Student: The target here is a Roadblock/LAMTOR2 domain-containing protein from an unclassified planctomycete, and the binder is a nanobody. It covers a surface built from helix, strand and loop, where greasy patches sit among acidic side chains. These are the sequences I have.
Target: MNIYESLSSPSFTMNEQIARQVFDTVPEGGPLVLIMDRHGNRWPSNSDQFARLNISESLLEELCAKIDDGDEPIITQVHEYSIVAAGLATEQRDCGCILIAVPQSSPESTFSNVDLIEMLLGQFNVIARLIEKNNLLYEAQLRHYRVGAQSAIASN
Starting nanobody: QVQLVESGGGLVQAGGSLRLSCAASGYTDSILFMGWFRQAPGKEREGVAAMFFEEDKALYADSVKGRFTISRDKGKNTVYLQMDSLKPEDTATYYCAALVELSGGQYSLQWGQGTQVTVSS

In silico complex, binder last:
Amino acid sequence: MNIYESLSSPSFTMNEQIARQVFDTVPEGGPLVLIMDRHGNRWPSNSDQFARLNISESLLEELCAKIDDGDEPIITQVHEYSIVAAGLATEQRDCGCILIAVPQSSPESTFSNVDLIEMLLGQFNVIARLIEKNNLLYEAQLRHYRVGAQSAIASN
Amino acid sequence: QVQLVESGGGLVQAGGSLRLSCAASGYTDSILFMGWFRQAPGKEREGVAAMFFEEDKALYADSVKGRFTISRDKGKNTVYLQMDSLKPEDTATYYCAALVELSGGQYSLQWGQGTQVTVSS
């Protein structure tokens, strides 16, 4: 079933440069972060360390499914990491998922980690909203420019 | 989806007491912890106290140890926060939260709507 593709818009696009700017907000020695979009693209904050977590594709799909069901944030355990998964969304669209892997943690540690988790999720969601607004403004400017260019051609 | 309902907030003078309660309702298989978080204007939400149901143990933020006591009613999925010796710096919106077990060894952090506690000097 492809209902999510029919509801999605390509107006919000994550790329390597934007993902890196998001990762620059993460404290050194802090959690690992993975950003995933709805097109299969993934941006880990540290590819080698993320690969060592050995998170299966089936777990990623299950986390995203539970996020889509509205149960976010979802917390699970992979080895010594507590994985916090949440939606990356804007006012207009669901834009993908983010995973925050907190080392030396358990689901019980969520009580002590909420301030860090909320700070990171908040920063990422602000950045996502700014990117979307820039994309919408650029598209509107392009439509305005195209109309103006068509009118100028018709005048001649 | 779990619903968390807080009550017991209000205005109190410094040195006074309040008792908050939070009841969980709706579909709930098992809860790892229920507890309280607070957020003052311009600050991030911070943990205050939690009751871990399997261990039957409480955990407190250092700033409230000895003044606040969390307890639960095992039959009702309800937790209580007794707040004694209140200080103006305890002024905040207090949120109930529950970490609810889902299928597959996963958990969801669920939030209440919050209740205001205001401590005047």
Which residues matter there?

Tutor: Numbering simply runs along each chain, not by an antibody scheme. On the target, the strand I74–Q77 lies at the centre, flanked by helical residues L59, E62, L63 and K66, the stretch from P107 to M119, and the loop residues G70, D71 and P73. The greasy spots include I74, I75, P107, F111 and V114; the acids include E62, D71, E108, D115 and E118. The nanobody's F33 and F37 rest on F111, its R45 pairs with E118, and its CDR3 runs along the strand. Both the structures and the effects on binding are computed, not measured, and only experiments could confirm them.

Student: Would swapping the template for the L32K/Q110T mutant improve predicted binding? In the binder, L32 in CDR1 rests on the target's E108, while Q110 in CDR3 has no lasting contact.

Tutor: No, a large setback is predicted, so the template stays. The model finds no dependable docking for this mutant, so there are no new contacts to interpret, and the pair can't be separated here.

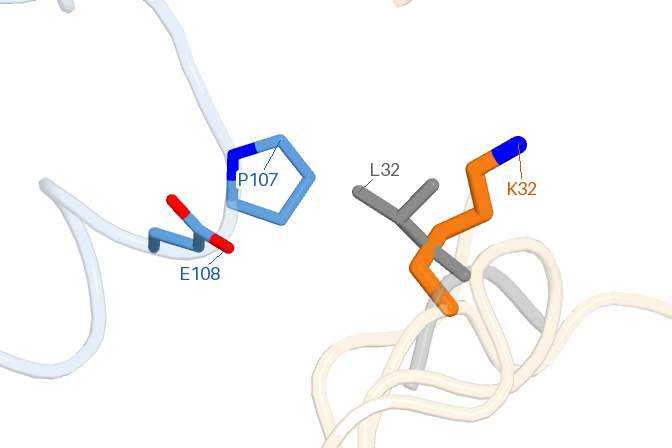
Close-up of L32K, with the old side chain in gray, the new one in orange and the target's P107 and E108 in blue. Throughout, dashed lines are the polar contacts of just the one model drawn; the text follows the consensus of the predictions, so the two can differ.

Student: Is F52Y/L102H a neutral change as far as predicted binding goes? F52 in CDR2 lies against the target's E108, and L102 in CDR3 only grazes K66, D71 and I74.

Tutor: No, it's predicted to be strongly detrimental, and the template is unchanged. Again no trustworthy pose emerges. Both mutations add polarity, but nothing shows which one does the damage.

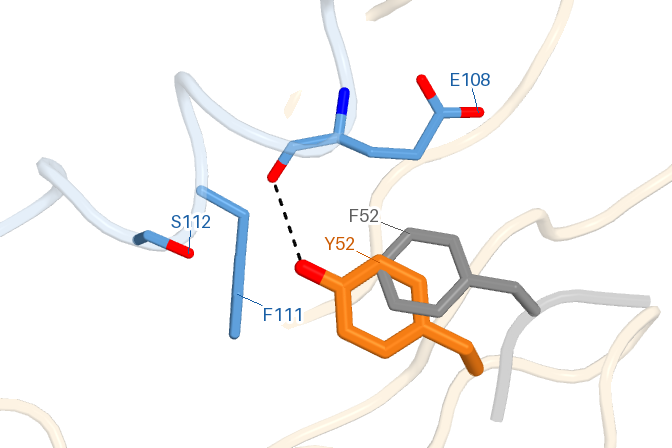
Close-up of F52Y with the target's E108, F111 and S112.

Student: I'm worried L32K on its own might wreck binding. Should I be? It replaces the same leucine that touches E108.

Tutor: Yes, binding is predicted to worsen greatly, and we keep the template. K32 makes no lasting contact, even with the acidic E108 nearby, and the binder's R45 loses its salt bridge to the target's E118. Probably the leucine's greasy contact is worth more here than a positive charge.

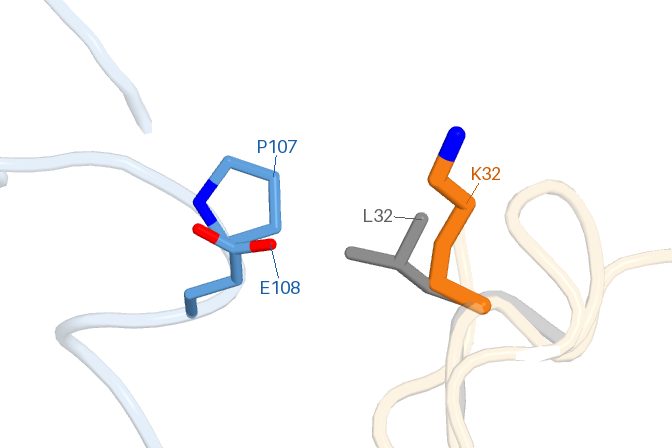
Close-up of L32K as a single mutation, with the target's P107 and E108.

Student: Would swapping the template for the G105Y/Y107H mutant improve predicted binding? Both are in CDR3. G105's backbone hydrogen-bonds to the target's T76; Y107 pairs backbone to backbone with I75 and also lies against I75 and P107.

Tutor: No, it's a large predicted setback, and the template holds. The backbone bonds to T76 and I75 survive, and Y105 even adds contacts with Q77. But H107 loses the tyrosine's side-chain contacts, and R45 again loses E118. Giving up that aromatic contact may hurt, though the two mutations come together.

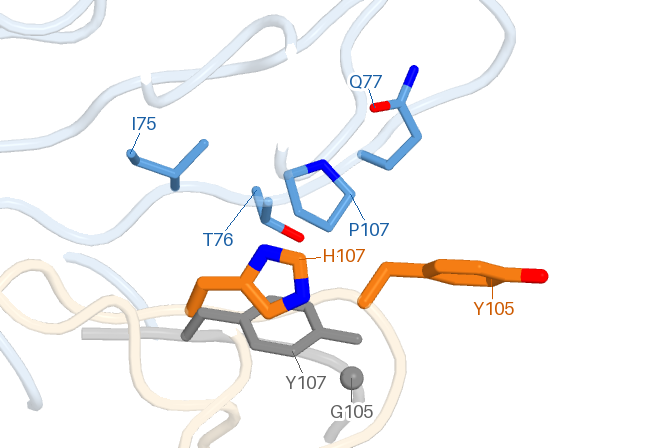
Close-up of G105Y and Y107H with the target's I75, T76, Q77 and P107.

Student: Is Q106L a neutral change as far as predicted binding goes? Q106 in CDR3 hydrogen-bonds to the target's K66 and touches I74.

Tutor: No, it's predicted to be beneficial, a plain gain, so Q106L becomes the template. L106 gives up the hydrogen bond but now nestles against E62, K66, I74 and T76. A greasy side chain likely suits this spot beside I74 better than a polar one.

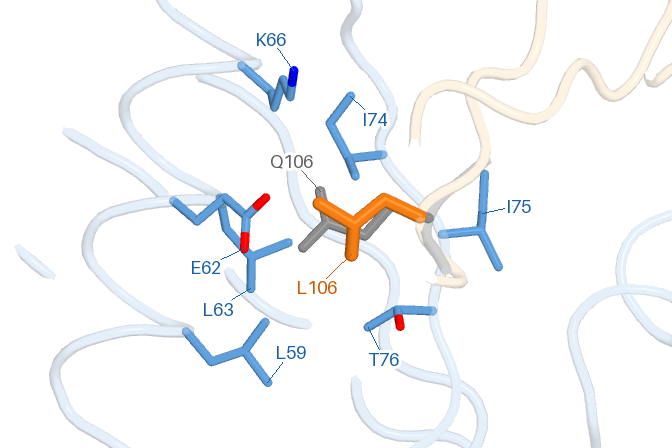
Close-up of Q106L with the target's E62, K66, I74 and T76 among the residues drawn.

Student: I'm worried L32S/S103G might wreck binding. Should I be? In the new template L32 touches the target's P107 and E108, and S103 in CDR3 just brushes E62 and K66.

Tutor: Yes, binding is predicted to worsen, plainly rather than drastically, and the template stays. Neither new residue keeps a steady contact, and the binder's F33 also comes off F111. Serine is small and polar, so it probably can't replace leucine's greasy contact, but S103G may contribute.

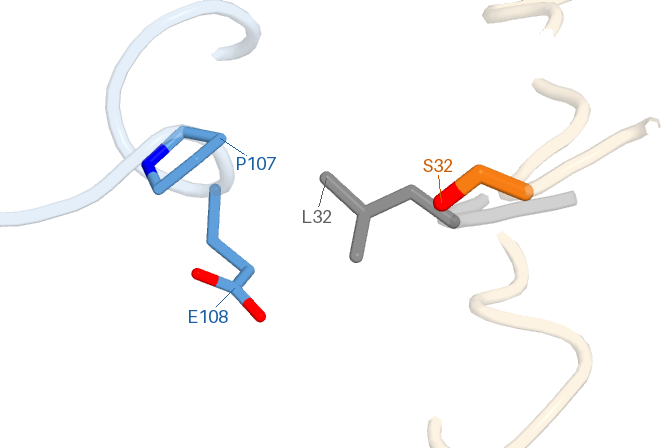
Close-up of L32S with the target's P107 and E108.

Student: Would swapping the template for the F33R/L109D mutant improve predicted binding? F33 in CDR1 rests on the target's F111. L109 in CDR3 pairs with P73 through its backbone and touches it with its side chain.

Tutor: No, a large setback is expected, and the template is kept. The model can't place this mutant reliably. Two greasy residues become charged at once, which likely suits neither F111 nor P73, but their shares can't be told apart.

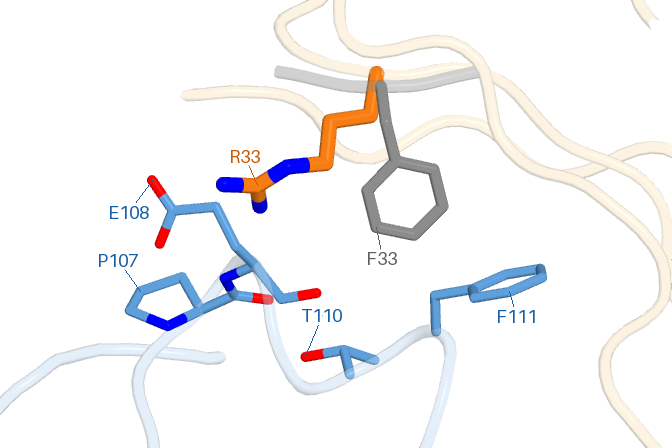
Close-up of F33R, laid onto the earlier design's pose, with the target's P107, E108, T110 and F111.

Student: Is L99F/L106D a neutral change as far as predicted binding goes? Both are in CDR3: L99 touches the target's P107, and L106 sits among E62, K66, I74 and T76.

Tutor: No, it's predicted to be highly detrimental, so the template is untouched. There is no reliable pose to read. An acid at 106 would swap greasy contact for a negative charge in a pocket that includes E62, a plausible problem, though L99F is not cleared.

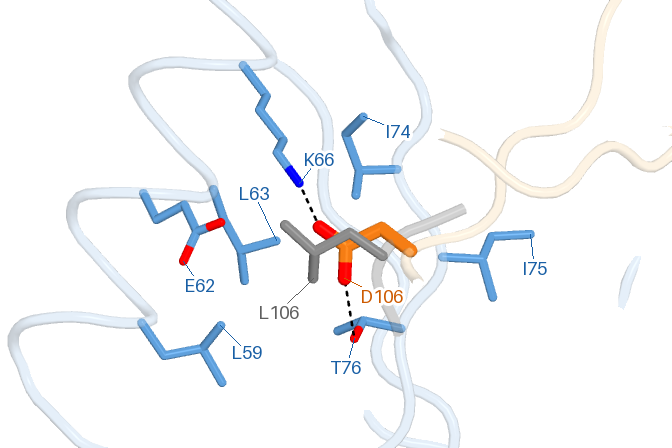
Close-up of L106D with the target's E62, K66, I74 and T76 among the residues drawn.

Student: I'm worried L109F might wreck binding. Should I be? L109 still pairs with and rests on the target's P73.

Tutor: Yes, binding is predicted to worsen, and the template stays. Yet F109 keeps its hold on P73 and adds contacts with I75 and T110. Elsewhere L32 leaves P107 and R45 leaves E118. Those losses may outweigh the local gain, but the contacts don't settle it.

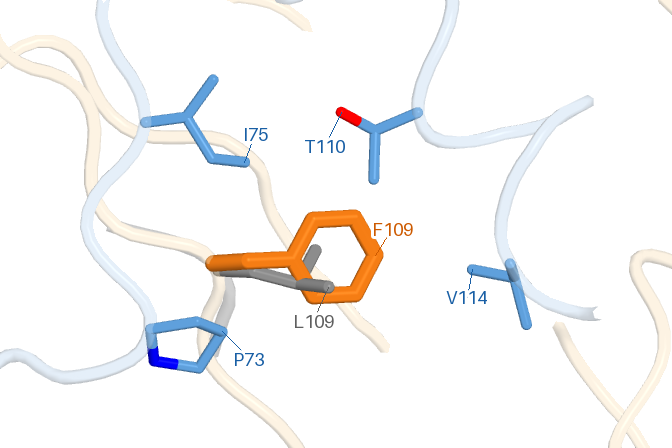
Close-up of L109F with the target's P73, I75, T110 and V114.

Student: Would swapping the template for the L99Y/S108K mutant improve predicted binding? L99 touches the target's P107, while S108, also in CDR3, hydrogen-bonds to the backbone of D71.

Tutor: Yes, a plain improvement is predicted, and this double mutant is the new template. Y99 now lies on I75, and K108 forms a salt bridge with D71. L32 and F33 shift onto T110, while L32 leaves P107 and E108. Opposite charges at 108 and D71 offer a likely reason, but Y99 may share the credit.

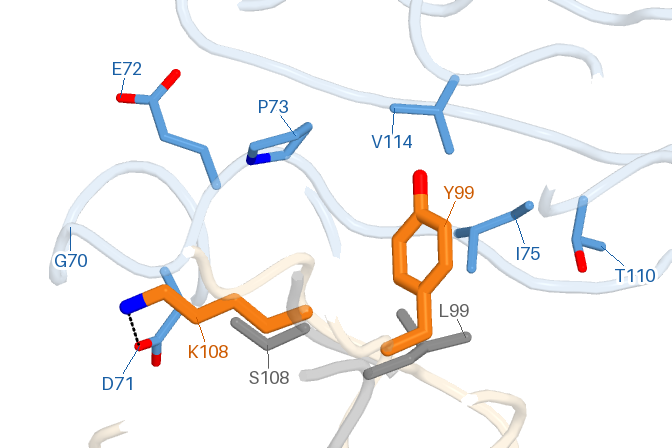
Close-up of L99Y and S108K with the target's D71, P73, I75 and T110 among the residues drawn.

Student: Is G104P/L109F a neutral change as far as predicted binding goes? G104 in CDR3 has no steady partner; L109 pairs with the target's P73 and also touches E118.

Tutor: No, it's predicted to be beneficial, again plainly, and it becomes the template. F109 gives up P73 and settles on I75, T110 and V114, while P104 itself touches nothing steadily. The larger aromatic ring probably gains from that greasy surface. L109F lost on its own earlier, but both the partner mutation and the template differ now, so we can't say which rescues it.

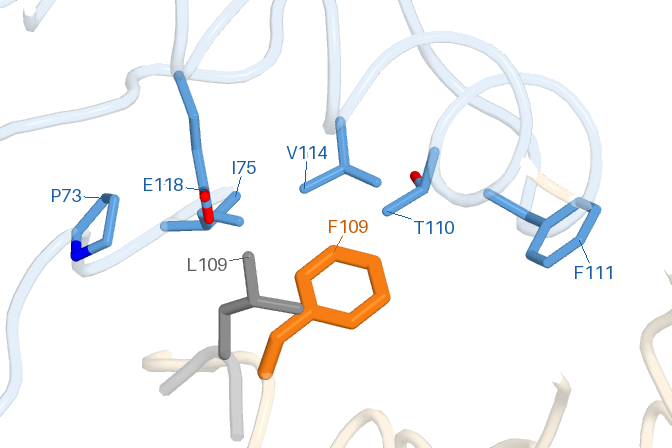
Close-up of L109F with the target's P73, I75, T110, V114 and E118 among the residues drawn.

Student: I'm worried Y99M/L102E might wreck binding. Should I be? Y99 touches the target's I75 and T110, and L102 lies against D71.

Tutor: Yes, binding is predicted to worsen greatly, so the template stays. M99 keeps I75 but loses T110. E102 places a negative charge near D71, and the binder's K57 drops its salt bridge to E108. Repulsion at D71 is a likely contributor, but Y99M may matter too.

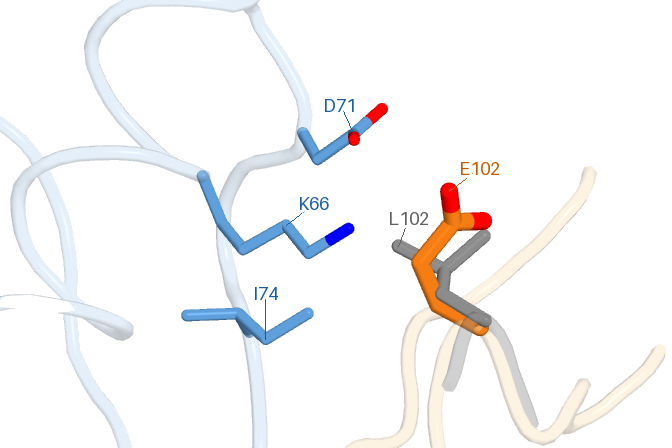
Close-up of L102E with the target's K66, D71 and I74.

Student: Would swapping the template for the Y99F/G105S mutant improve predicted binding? Y99 has those same two partners, and G105 offers its backbone to T76.

Tutor: No, it's a plain predicted setback, and the template remains. S105 keeps the backbone bond to T76; F99 still touches I75 but not T110. Losing tyrosine's polar hydroxyl may matter beside T110, though G105S could also be at fault.

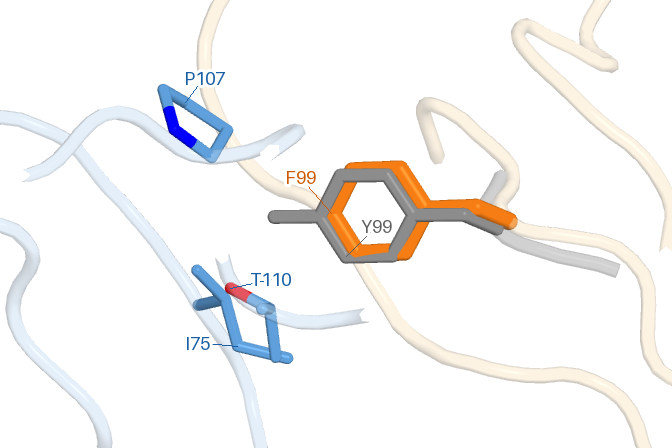
Close-up of Y99F with the target's I75, P107 and T110.

Student: Is Y99D by itself a neutral change as far as predicted binding goes? It replaces the tyrosine on I75 and T110.

Tutor: No, it's predicted to be severely detrimental, and the template is retained. D99 merely grazes I75, and F33 loses both P107 and F111. A small, charged side chain is likely a poor stand-in for a broad aromatic one against I75.

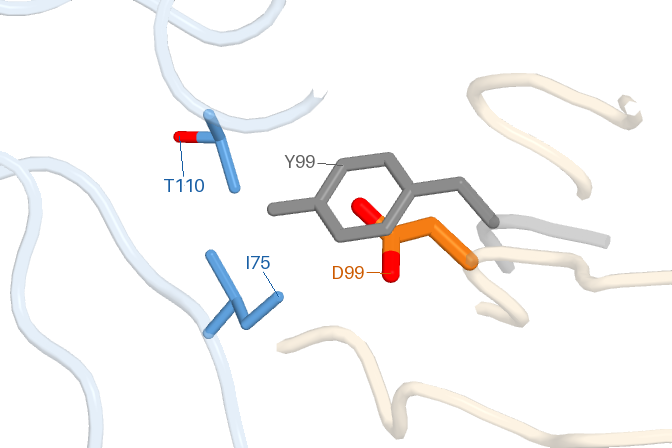
Close-up of Y99D with the target's I75 and T110.

Student: I'm worried L106Q/K108S might wreck binding. Should I be? L106 rests on the target's E62, K66 and I74, and K108 pairs with D71. This restores the starting residue at both positions.

Tutor: Yes, a large loss is predicted, so the template stands. Q106 bonds to E62 and still touches K66, but leaves I74. S108 bonds to the backbone of P73, and the D71 salt bridge is gone. Losing greasy contact and a charge pair together fits the result, without dividing the blame.

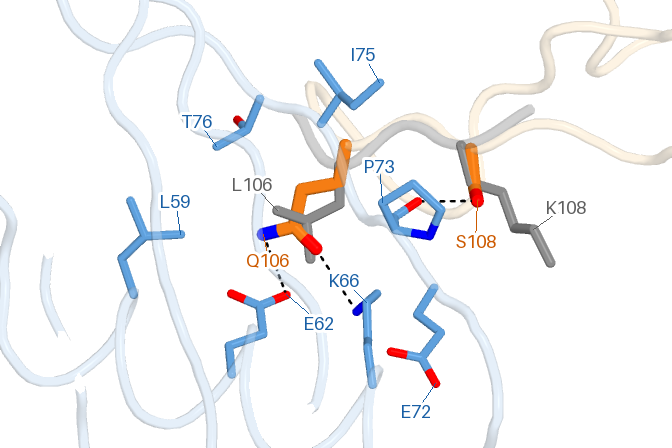
Close-up of L106Q and K108S with the target's E62, K66, P73 and I75 among the residues drawn.

Student: Would swapping the template for the A50G/Y99S mutant improve predicted binding? A50 in CDR2 touches the target's F111, and Y99 sits on I75 and T110.

Tutor: No, a large setback is predicted, and nothing is carried forward. The docking is too uncertain to yield contacts. Both mutations shrink a side chain, which probably costs contact area, but neither is isolated.

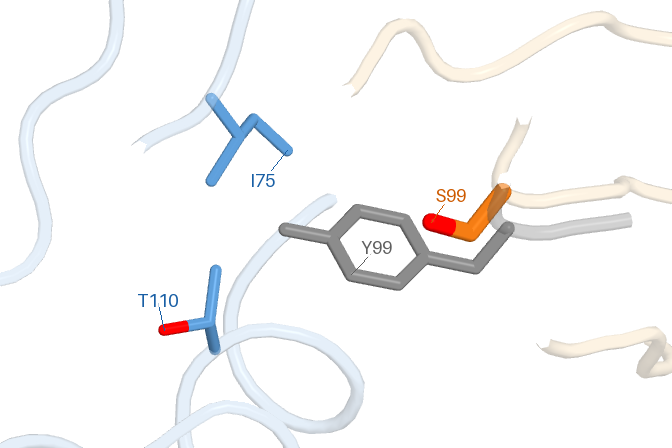
Close-up of Y99S with the target's I75 and T110.

Student: Is F33Y/L102N a neutral change as far as predicted binding goes? F33 lies against the target's P107 and F111, and L102 against D71.

Tutor: No, it's predicted to be plainly detrimental, and the template is kept. Y33 gains hydrogen bonds to T110 and to the backbone of F111 but leaves P107; N102 gains one to K66. Meanwhile R45 loses its salt bridge to D115. The new polar bonds apparently don't repay what is lost, though the contacts can't say which mutation is responsible.

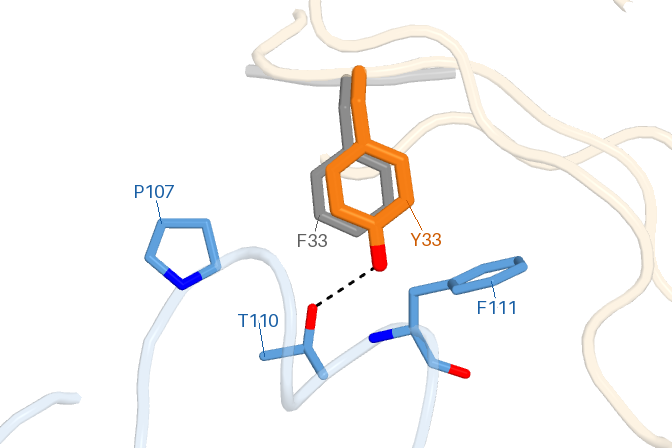
Close-up of F33Y with the target's P107, T110 and F111.

Student: I'm worried F33D might wreck binding. Should I be? It changes that same phenylalanine alone.

Tutor: Yes, binding is predicted to worsen greatly, and the template survives. D33 still touches F111 but loses P107, and the binder's L59 comes off F111. A charged side chain is likely a poor match for this greasy spot.

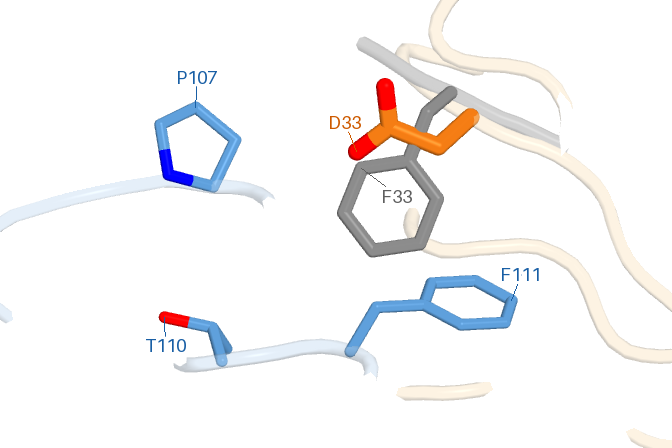
Close-up of F33D with the target's P107, T110 and F111.

Student: So which design is best overall?

Tutor: The template from G104P/L109F, which carries Q106L, L99Y, S108K, G104P and L109F. It is predicted to bind far better than the starting nanobody, with a confidently modelled interface.
Best design: QVQLVESGGGLVQAGGSLRLSCAASGYTDSILFMGWFRQAPGKEREGVAAMFFEEDKALYADSVKGRFTISRDKGKNTVYLQMDSLKPEDTATYYCAAYVELSPGLYKFQWGQGTQVTVSS

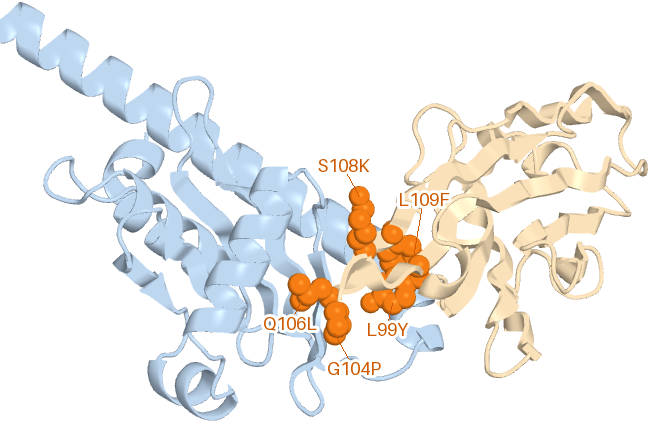
The whole final complex, with the target in pale blue, the binder in pale orange and the side chains that differ from the start as orange spheres.

Student: What does this target want from a binder, then?

Tutor: The predictions favor greasy and aromatic side chains at the centre, with positive charges placed only where they meet an acid. At 33, phenylalanine suits P107 and F111: aspartate alone fails badly, and arginine and tyrosine lose in pairs. At 99, tyrosine suits I75 and T110; aspartate alone is much worse, and phenylalanine, methionine and serine all lose in company. Leucine at 106 has the clearest support, since it beats glutamine by itself beside I74 and K66.

Lysine at 108 matches D71, and phenylalanine at 109 matches I75, T110 and V114, but both win only alongside another mutation, and 109 depends on its context. Leucine is favored at 32, where lysine alone fails despite nearby E108, although its own contacts shift between templates. Leucine at 102 also outlasts histidine, glutamate and asparagine, always in pairs. It seems wise to leave 105 and 107 alone, as their backbones bond to the T76 and I75 strand, and to preserve R45 with D115 and E118, and K57 with E108.

What to avoid is acid near D71 or E62, charge against F111 or I75, and trading greasy contact for a few polar bonds.